How can a small protein grip a β-sheet face where greasy and aromatic side chains lie among acidic ones? It has to cover the nonpolar surface without leaving charged or polar groups stranded away from water. That is the problem posed here by an HTH LytTR-type domain-containing protein from Streptococcus, and the binder is a helical miniprotein of 64 residues. All structures and binding outcomes below are computed predictions, not measurements.

Target sequence: MQLDIKTVVKKIAFDILILQKERVSVKLKLEKIKNGDEEVIIRYKKMNSTIEEIVNLTSRQKEKLLAKGEKGNTFLWLDDILYCERVDGLVFAYTKNKVYQIFHSLRDLEASYYRLGYVRCSKSMIVNIYKIHYFNSEPYGRIRATMENKEEIIISRKYANRIRTILQERGQDEE

Starting binder: DIRERIERIPNPHLREVAYLALGYGLRPALRAFERFFGRPPNDDELAEILAFVDARLEEQRARR

Modelled complex:
């Protein structure tokens, strides 16, 4: 699963190629820029689920959360967070190399960001499913998920069936 | 001073674990260590984490 801008472009390009193979008249235009903000422009006649998926992918990259790090308050991009864990009554967001306290409960994170890939994976954890590279079955009905940065997390039995269904619907067979 | 010591730690994951120990205590630091390294700390690594937890306690006592 791909969640940076390069990964999003590859995913979008693949979706467009599928539509073109099905004789849907859609063109892909890629433009390399030197300066300014990167952007995705979607020209469409009628909204459909493929376009909604592209919109959701690009929107996820734009949202931030207030967080507390070692040097004070900052904002985290939702797309930089791999998972969150509640420890001693506080919620910590894990990025590739840093851990931040955030002020959402796991319930709030799921309610606000489920569409963006934030799904409960245990009593104390919520994972960004777009950051899972691959997953394998574990004993007792659990799933071992391997994240983009090679970290492994265990998805507990209670949550495993729902997450397996979500991952299979997205075509997580690249591994 | 203690924060300057942390900044001199070469490994960025160990720096982050140290900041968690200093700012939040033992359990958040141990959870982060296990997440970053895929294993619990060995005896030497645990001693370092505990030193930052002790520094946290000293700072809390100094504020009382």
């Amino acid at each position: 699963m791909q969640l940076d801008i390069k990964t999003v472009v590859k995913k979008i390009a693949f979706d467009i190629l599928i539509l073109q193979k099905e004789r849907v008249s859609v063109k892909l235009k890629l433009e390399k820029i030197k300066n300014g903000d990167e952007e995705v422009i979607i020209r469409y006649k009628k909204m459909n689920s493929t376009i909604e998926e592209i919109v959701n992918l690009t929107s996820r990259q734009k949202e931030k959360l207030l967080a507390k790090g070692e040097k004070g308050n900052t904002f985290l991009w939702l797309d930089d967070i791999l998972y969150c864990e509640r420890v001693d009554g506080l919620v910590f967001a894990y990025t590739k190399n840093k851990v931040y306290q955030i002020f959402h409960s796991l319930r709030d994170l799921e309610a606000s960001y489920y569409r963006l890939g934030y799904v409960r994976c245990s009593k104390s954890m919520i994972v960004n499913i777009y950051k899972i590279h691959y997953f394998n079955s574990e004993p007792y009905g659990r799933i071992r998920a391997t994240m983009e940065n090679k970290e492994e997390i265990i998805i507990s039995r209670k949550y495993a069936n729902r997450i397996r269904t979500i991952l299979q619907e997205r075509g997580q067979d690249e591994e | 001073d203690i924060r300057e010591r942390i900044e001199r730690i070469p490994n960025p994951h160990l720096r982050e674990v140290a900041y968690l120990a200093l700012g939040y205590g033992l359990r958040p630091a141990l959870r982060a260590f296990e997440r970053f390294f895929g294993r619990p700390p060995n005896d030497d690594e645990l001693a370092e984490i505990l030193a930052f937890v002790d520094a946290r306690l000293e700072e809390q006592r100094a504020r009382r």

The binder meets the target with helices 2 and 3. Each round makes substitutions in the best design so far and is judged against it.

## Round 1: P12L and E59R

Is predicted binding stronger or weaker with P12L and E59R? Stronger, and both are carried forward. In helix 2, the binder's Pro12 only grazes the target's Asn97, whereas leucine rests against it. Position 59, in helix 4, makes no lasting target contact either way. Leucine's longer reach is a plausible cause, but neither substitution is tested alone.

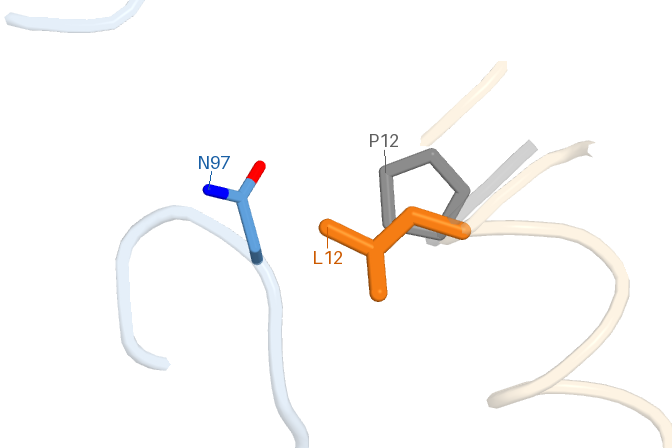
P12L beside the target's Asn97, with the old side chain in gray, the new one in orange and target residues in blue. In every panel, a dashed line is a polar contact in that particular model; the discussion ignores those that don't recur across predictions.

## Round 2: Y19E and L20A

Do Y19E and L20A make the modelled association less stable? Yes, much less, and the pair is dropped. In helix 2, the binder's Tyr19 lies against the target's Glu70, and its Leu20 against the target's Val99. The variant cannot be placed reliably on the target. Setting one acid beside another may cost it, as may shrinking a hydrophobic side chain to a methyl group.

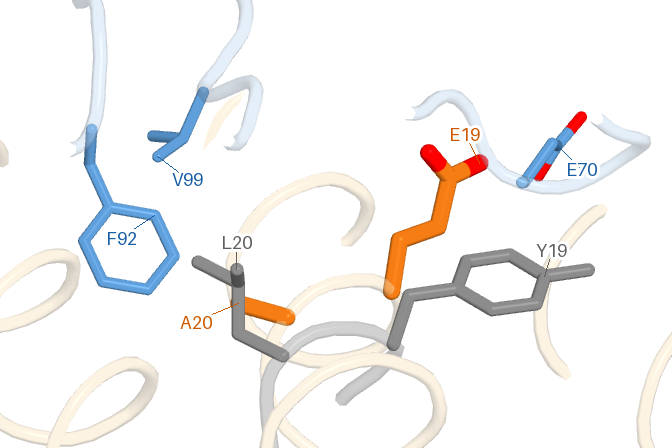
Y19E and L20A with the target's Glu70, Phe92 and Val99.

## Round 3: A32L

How is the A32L variant expected to bind compared with the best design so far? Far more weakly, so alanine stays. The binder's Ala32, in helix 3, just brushes the target's Tyr94 and Val99. With leucine, no dependable binding arrangement emerges. The light contact probably marks a tight space with little room for a branched side chain.

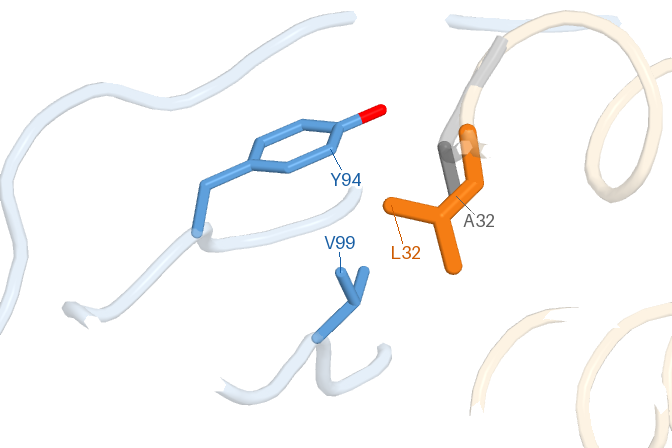
A32L with the target's Tyr94 and Val99.

## Round 4: R27Y and P28R

Are R27Y and P28R together predicted to enhance affinity, reduce it or leave it alone? They reduce it sharply and are discarded. In helix 3, the binder's Arg27 forms a salt bridge with the target's Asp88, while its Pro28 sits on the target's Val87 and Phe92. The variant's placement is uncertain. Removing a charge from beside an acid and adding a bulky charged group over a nonpolar patch could both contribute.

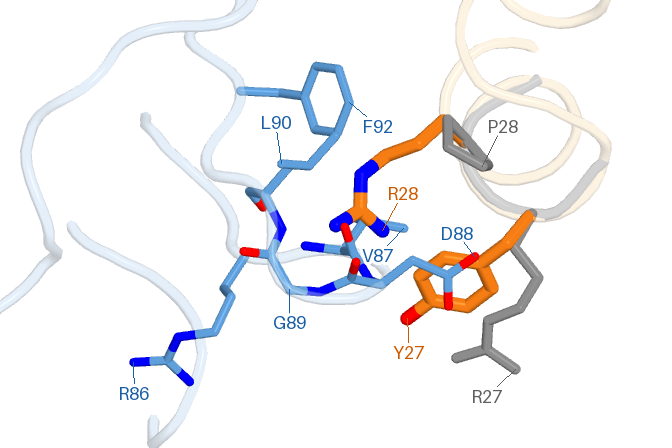
R27Y and P28R, overlaid on the earlier design's pose, near the target's Val87, Asp88 and Phe92.

## Round 5: F36E

Which word fits the F36E variant's predicted binding, stronger or weaker? Weaker, by a wide margin, so phenylalanine remains. The binder's Phe36, in helix 3, lies across the target's Asn97, Lys98 and Val99. The glutamate variant finds no convincing fit, suggesting that a nearby lysine is not enough to make an acid a good replacement for a broad nonpolar ring.

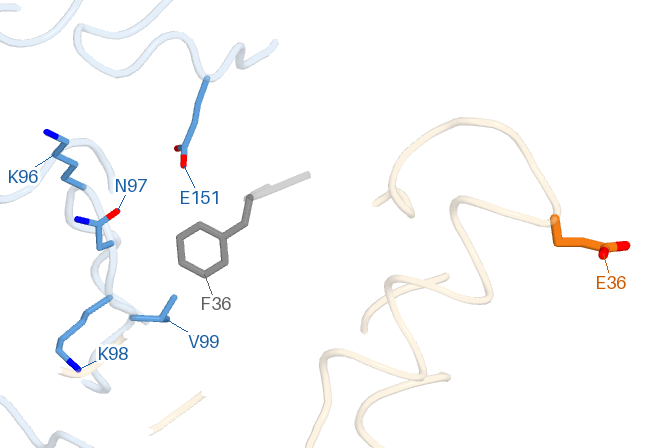
F36E, overlaid on the earlier design's pose, near the target's Asn97, Lys98 and Val99.

## Round 6: L20F and R31H

Do L20F and R31H destabilise the computed complex? Yes, greatly, and neither is kept. The binder's Leu20 touches the target's Val99, and its Arg31, in helix 3, pairs with the target's Glu85 while leaning on Val87. No trustworthy pose is found for the variant. Phenylalanine may crowd the interface, and the shorter, mostly neutral histidine may forfeit the salt bridge, but the effects cannot be separated.

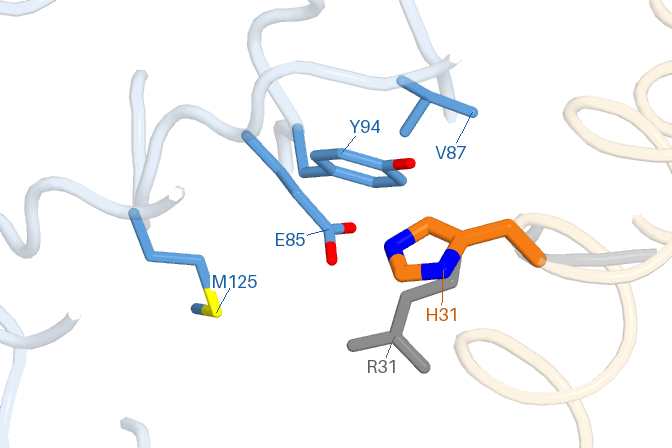
R31H, overlaid on the earlier design's pose, near the target's Glu85, Val87 and Tyr94.

## Round 7: Y19R

How does the Y19R variant's predicted binding compare with that of the best design so far? It is tighter, and Y19R is carried forward. Like tyrosine, the binder's Arg19 lies against the target's Glu70, but it adds a salt bridge to that acid and a hydrogen bond to the backbone of the target's Val99. A long side chain with a positive, hydrogen-donating tip seems to suit both partners.

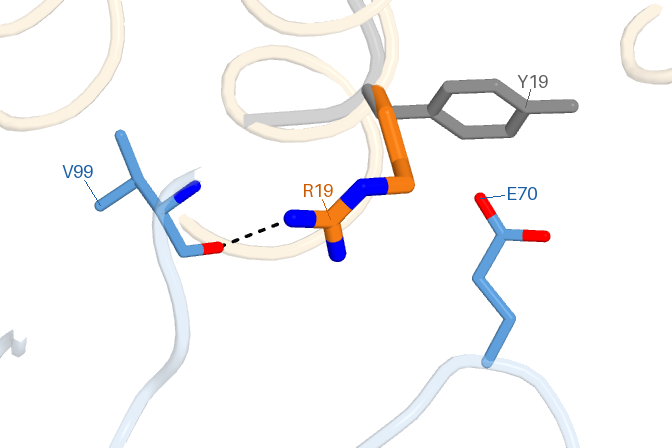
Y19R with the target's Glu70 and Val99.

## Round 8: R35F

Is R35F modelled as affinity-enhancing, affinity-reducing or neutral? Affinity-enhancing, and it is adopted. The binder's Arg35, in helix 3, contacts the target's Tyr83, Tyr94 and Glu151, with a hydrogen bond to Tyr83 and a salt bridge to Glu151. Phenylalanine gives up those polar links and nestles among the target's Leu82, Tyr83, Tyr94 and Thr95.

Meanwhile, the binder's Arg31 leaves the target's Val87, settles against Glu85 and takes over hydrogen bonding to Tyr83. A ring appears to suit this tyrosine-lined patch, perhaps helped by the neighbour's adjustment.

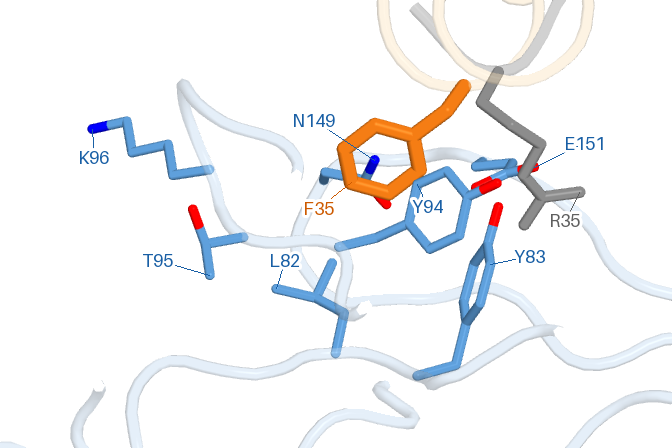
R35F with the target's Leu82, Tyr83, Tyr94, Thr95 and Glu151.

## Round 9: F35Q

Stronger or weaker: what is predicted for binding with F35Q? Much weaker, so the binder keeps Phe35. Glutamine still touches the target's Tyr83 and Tyr94, and hydrogen bonds to Tyr83, but loses Leu82 and Thr95. The binder's Arg31 loses its own bond to that tyrosine, and its Leu12 and Phe36 come off the target's Asn97. The amide apparently cannot replace the ring's packing.

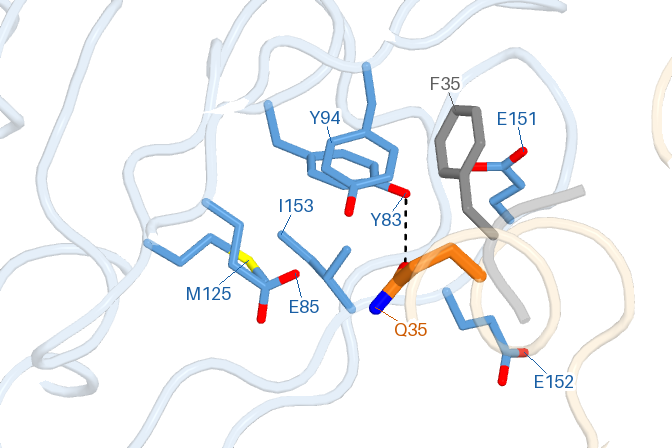
F35Q with the target's Tyr83, Glu85, Tyr94 and Glu151.

## Round 10: F35M

Does F35M make the predicted association less stable? Yes, far less, and it is set aside. Methionine retains the target's Tyr94 but loses the contacts that phenylalanine makes with Leu82, Tyr83 and Thr95. Hydrophobicity alone seems insufficient here, perhaps because a flexible chain covers the patch less well than a flat ring.

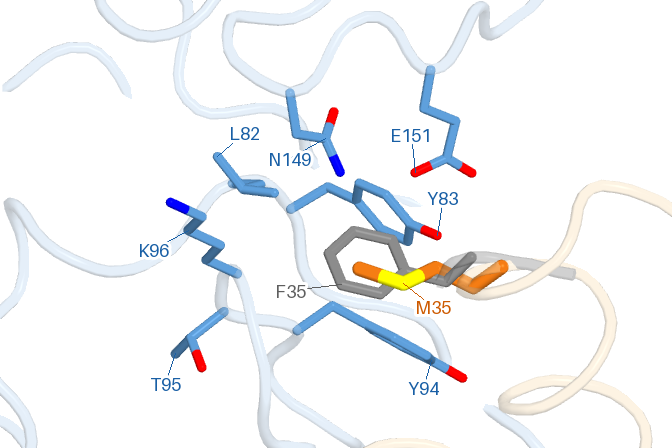
F35M with the target's Leu82, Tyr83, Tyr94 and Thr95.

## Round 11: L22F

How is the L22F variant predicted to bind relative to the best design so far? About equally well, and the substitution is not carried forward. Binder position 22 belongs to helix 2, yet neither leucine nor phenylalanine there touches the target consistently, which probably explains why the extra bulk matters so little.

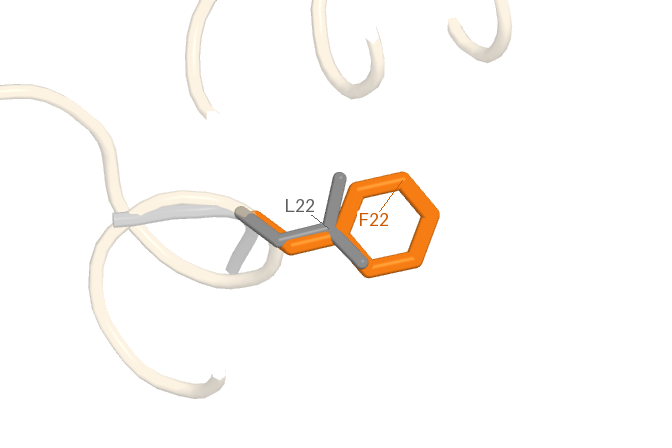
L22F, with no target residue near enough to be drawn.

## Round 12: R27H

Does R27H count as enhancing, reducing or neutral for computed affinity? Strongly reducing, so arginine stays. Histidine touches the target's Val87 and Asp88, but a hydrogen bond replaces the salt bridge to Asp88. The lost positive charge is a likely cause.

Other contacts shift as well. The binder's His13 stops packing against the target's Asn97, its Arg31 trades packing on the target's Glu85 and the bond to Tyr83 for contact with Val87, and its Phe35 reaches the target's Glu151.

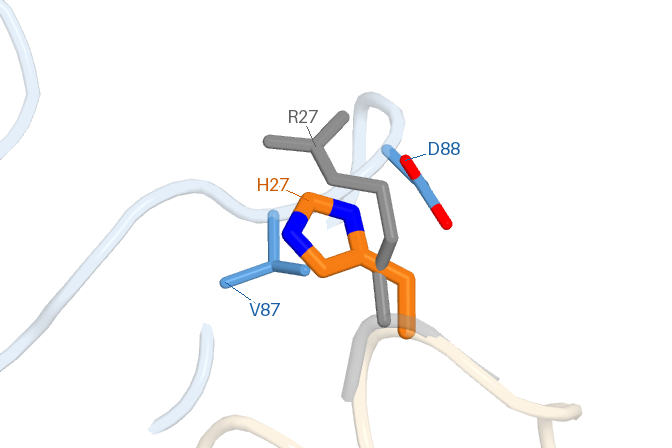
R27H with the target's Val87 and Asp88.

## Round 13: Y24T and F35R

Is modelled binding stronger or weaker with Y24T and F35R? Far weaker, and both are left behind. The binder's Tyr24, in helix 2, covers the target's Leu90, Phe92 and Gln101 and hydrogen bonds to that glutamine. The variant sits differently, with neither Thr24 nor Arg35 in steady contact with the target. Since earlier designs accommodate Arg35, losing the tyrosine is the likelier cause of the shift, though this pair cannot establish that.

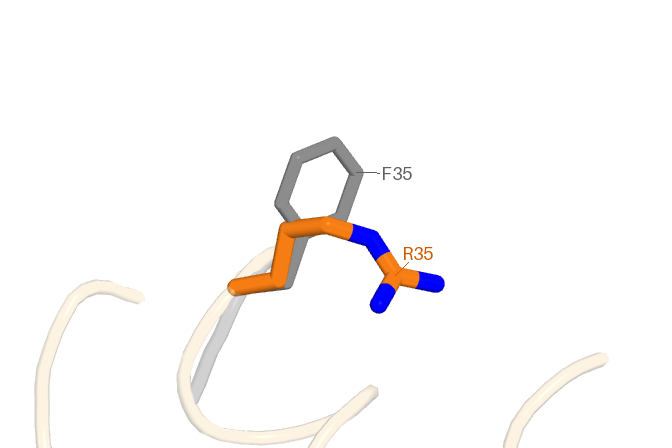
F35R, with the old binder overlaid on the new pose and no target residue close enough to draw.

## Round 14: L12V and F35H

Do L12V and F35H make the computed association less stable? No, it becomes more stable, and both are carried forward. The binder's Val12 lacks leucine's contact with the target's Asn97. Its His35 keeps a ring against the target's Tyr83 and Tyr94, and exchanges packing on Leu82 and Thr95 for Glu151. It also hydrogen bonds to the target's Tyr83, Glu151 and the backbone of Thr95.

Combining a flat shape with polar nitrogens plausibly explains the gain, although a contribution from L12V cannot be excluded.

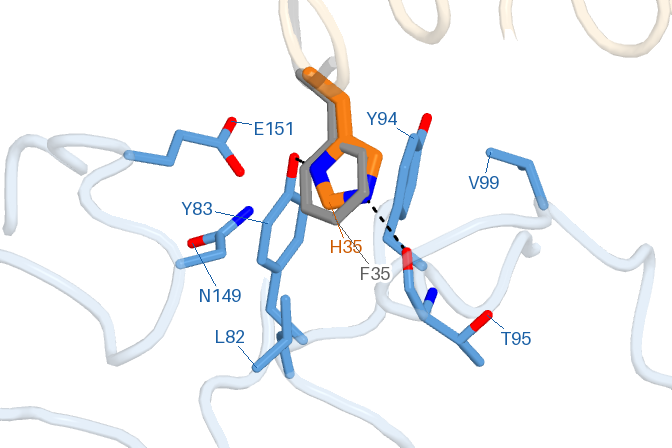
F35H with the target's Tyr83, Tyr94, Thr95 and Glu151.

## Round 15: Y24H

How is the Y24H variant expected to bind next to the best design so far? Much more weakly, so tyrosine is retained. The binder adopts another pose, and its His24 holds none of tyrosine's contacts with the target's Leu90, Phe92 and Gln101. This largely nonpolar patch may need the bigger ring and the reach of its hydroxyl.

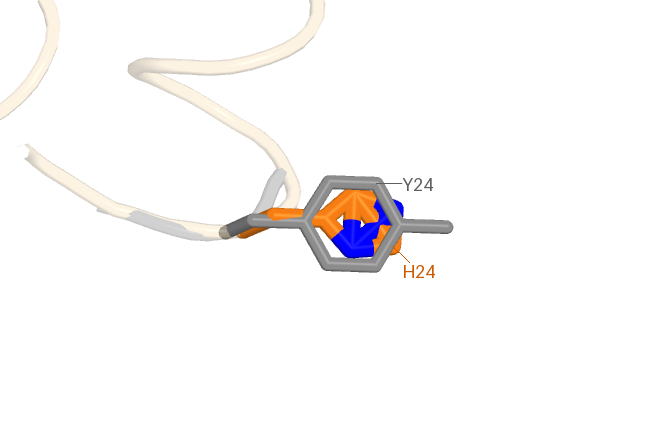
Y24H, with the old binder overlaid on the new pose and no target residue within drawing range.

## Round 16: F36S

Is F36S predicted to be affinity-enhancing, affinity-reducing or neutral? Heavily affinity-reducing, and it is dropped. Where the binder's Phe36 spans the target's Asn97, Lys98 and Val99, serine makes no lasting contact, and the binder docks differently. A small polar group probably offers too little surface for this stretch.

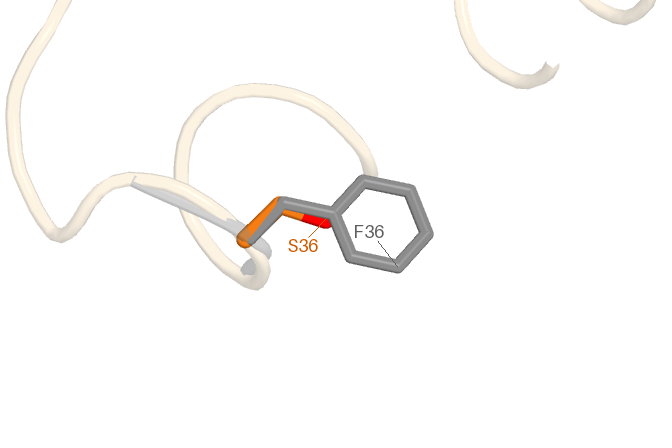
F36S, with the old binder superimposed on the new pose and no target residue near enough to show.

## Round 17: P28A and F36Y

Which describes predicted binding with P28A and F36Y, stronger or weaker? Weaker by far, and neither is adopted. The pose changes: the binder's Ala28 loses proline's hold on the target's Val87 and Phe92, and its Tyr36 loses the target's Asn97, Lys98 and Val99. The missing proline ring, the added hydroxyl or both may be responsible; the contacts do not say which.

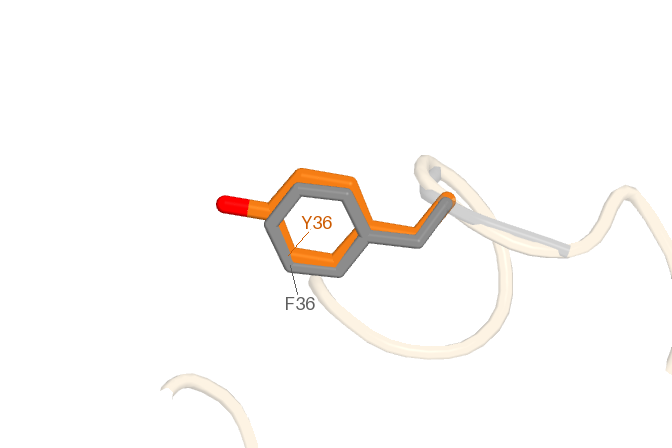
F36Y, with the old binder overlaid on the new pose and no target residue close enough to appear.

## Round 18: R27K

Does R27K make the modelled association less stable? No, stability is about the same, and the binder keeps Arg27. Lysine lies against the target's Val87 and Asp88, though without arginine's salt bridge. Taken with the histidine result, this suggests that a long, positive side chain near the acid matters more than one exact pairing.

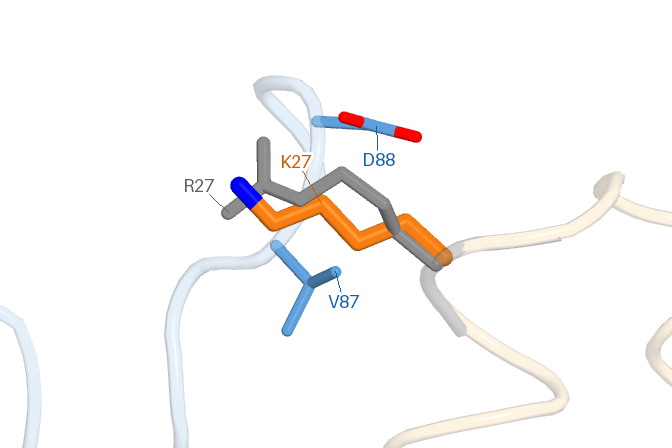
R27K with the target's Val87 and Asp88.

## What this target wants

The best design overall comes from round 14. It differs from the start by P12V, Y19R, R35H and E59R, and is predicted to bind far better, with a confidently modelled interface.

Final binder: DIRERIERIPNVHLREVARLALGYGLRPALRAFEHFFGRPPNDDELAEILAFVDARLERQRARR

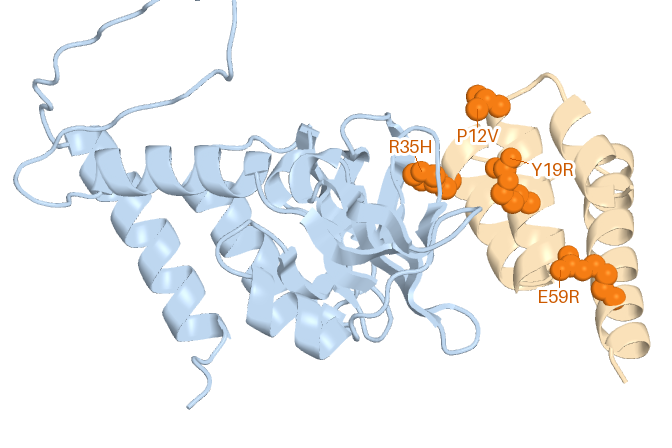
The whole final complex, with the target in pale blue, the binder in pale orange and side chains that differ from the start as orange spheres.

The predictions favor close nonpolar packing on the sheet. The binder's Tyr24 covers the target's Leu90, Phe92 and Gln101, its Pro28 meets the target's Val87 and Phe92, and its Leu20 and Phe36 share the target's Val99. Single substitutions support tyrosine at 24, phenylalanine at 36 and a small residue at 32, while the evidence for positions 20 and 28 comes only from pairs.

Around that patch, they favor positive side chains facing the target's acids: arginine at binder position 19 for Glu70, arginine or lysine at 27 for Asp88 and, less certainly, arginine at 31 for Glu85. At position 35 they favor a flat ring against the target's Tyr83 and Tyr94, either phenylalanine or a histidine that can also hydrogen bond. Binder positions 12, 22 and 59 make no steady target contact in the final design.

The predictions argue against leucine's bulk at binder position 32, histidine at 24 or 27, glutamine or methionine at 35, and a small polar or acidic side chain at 36.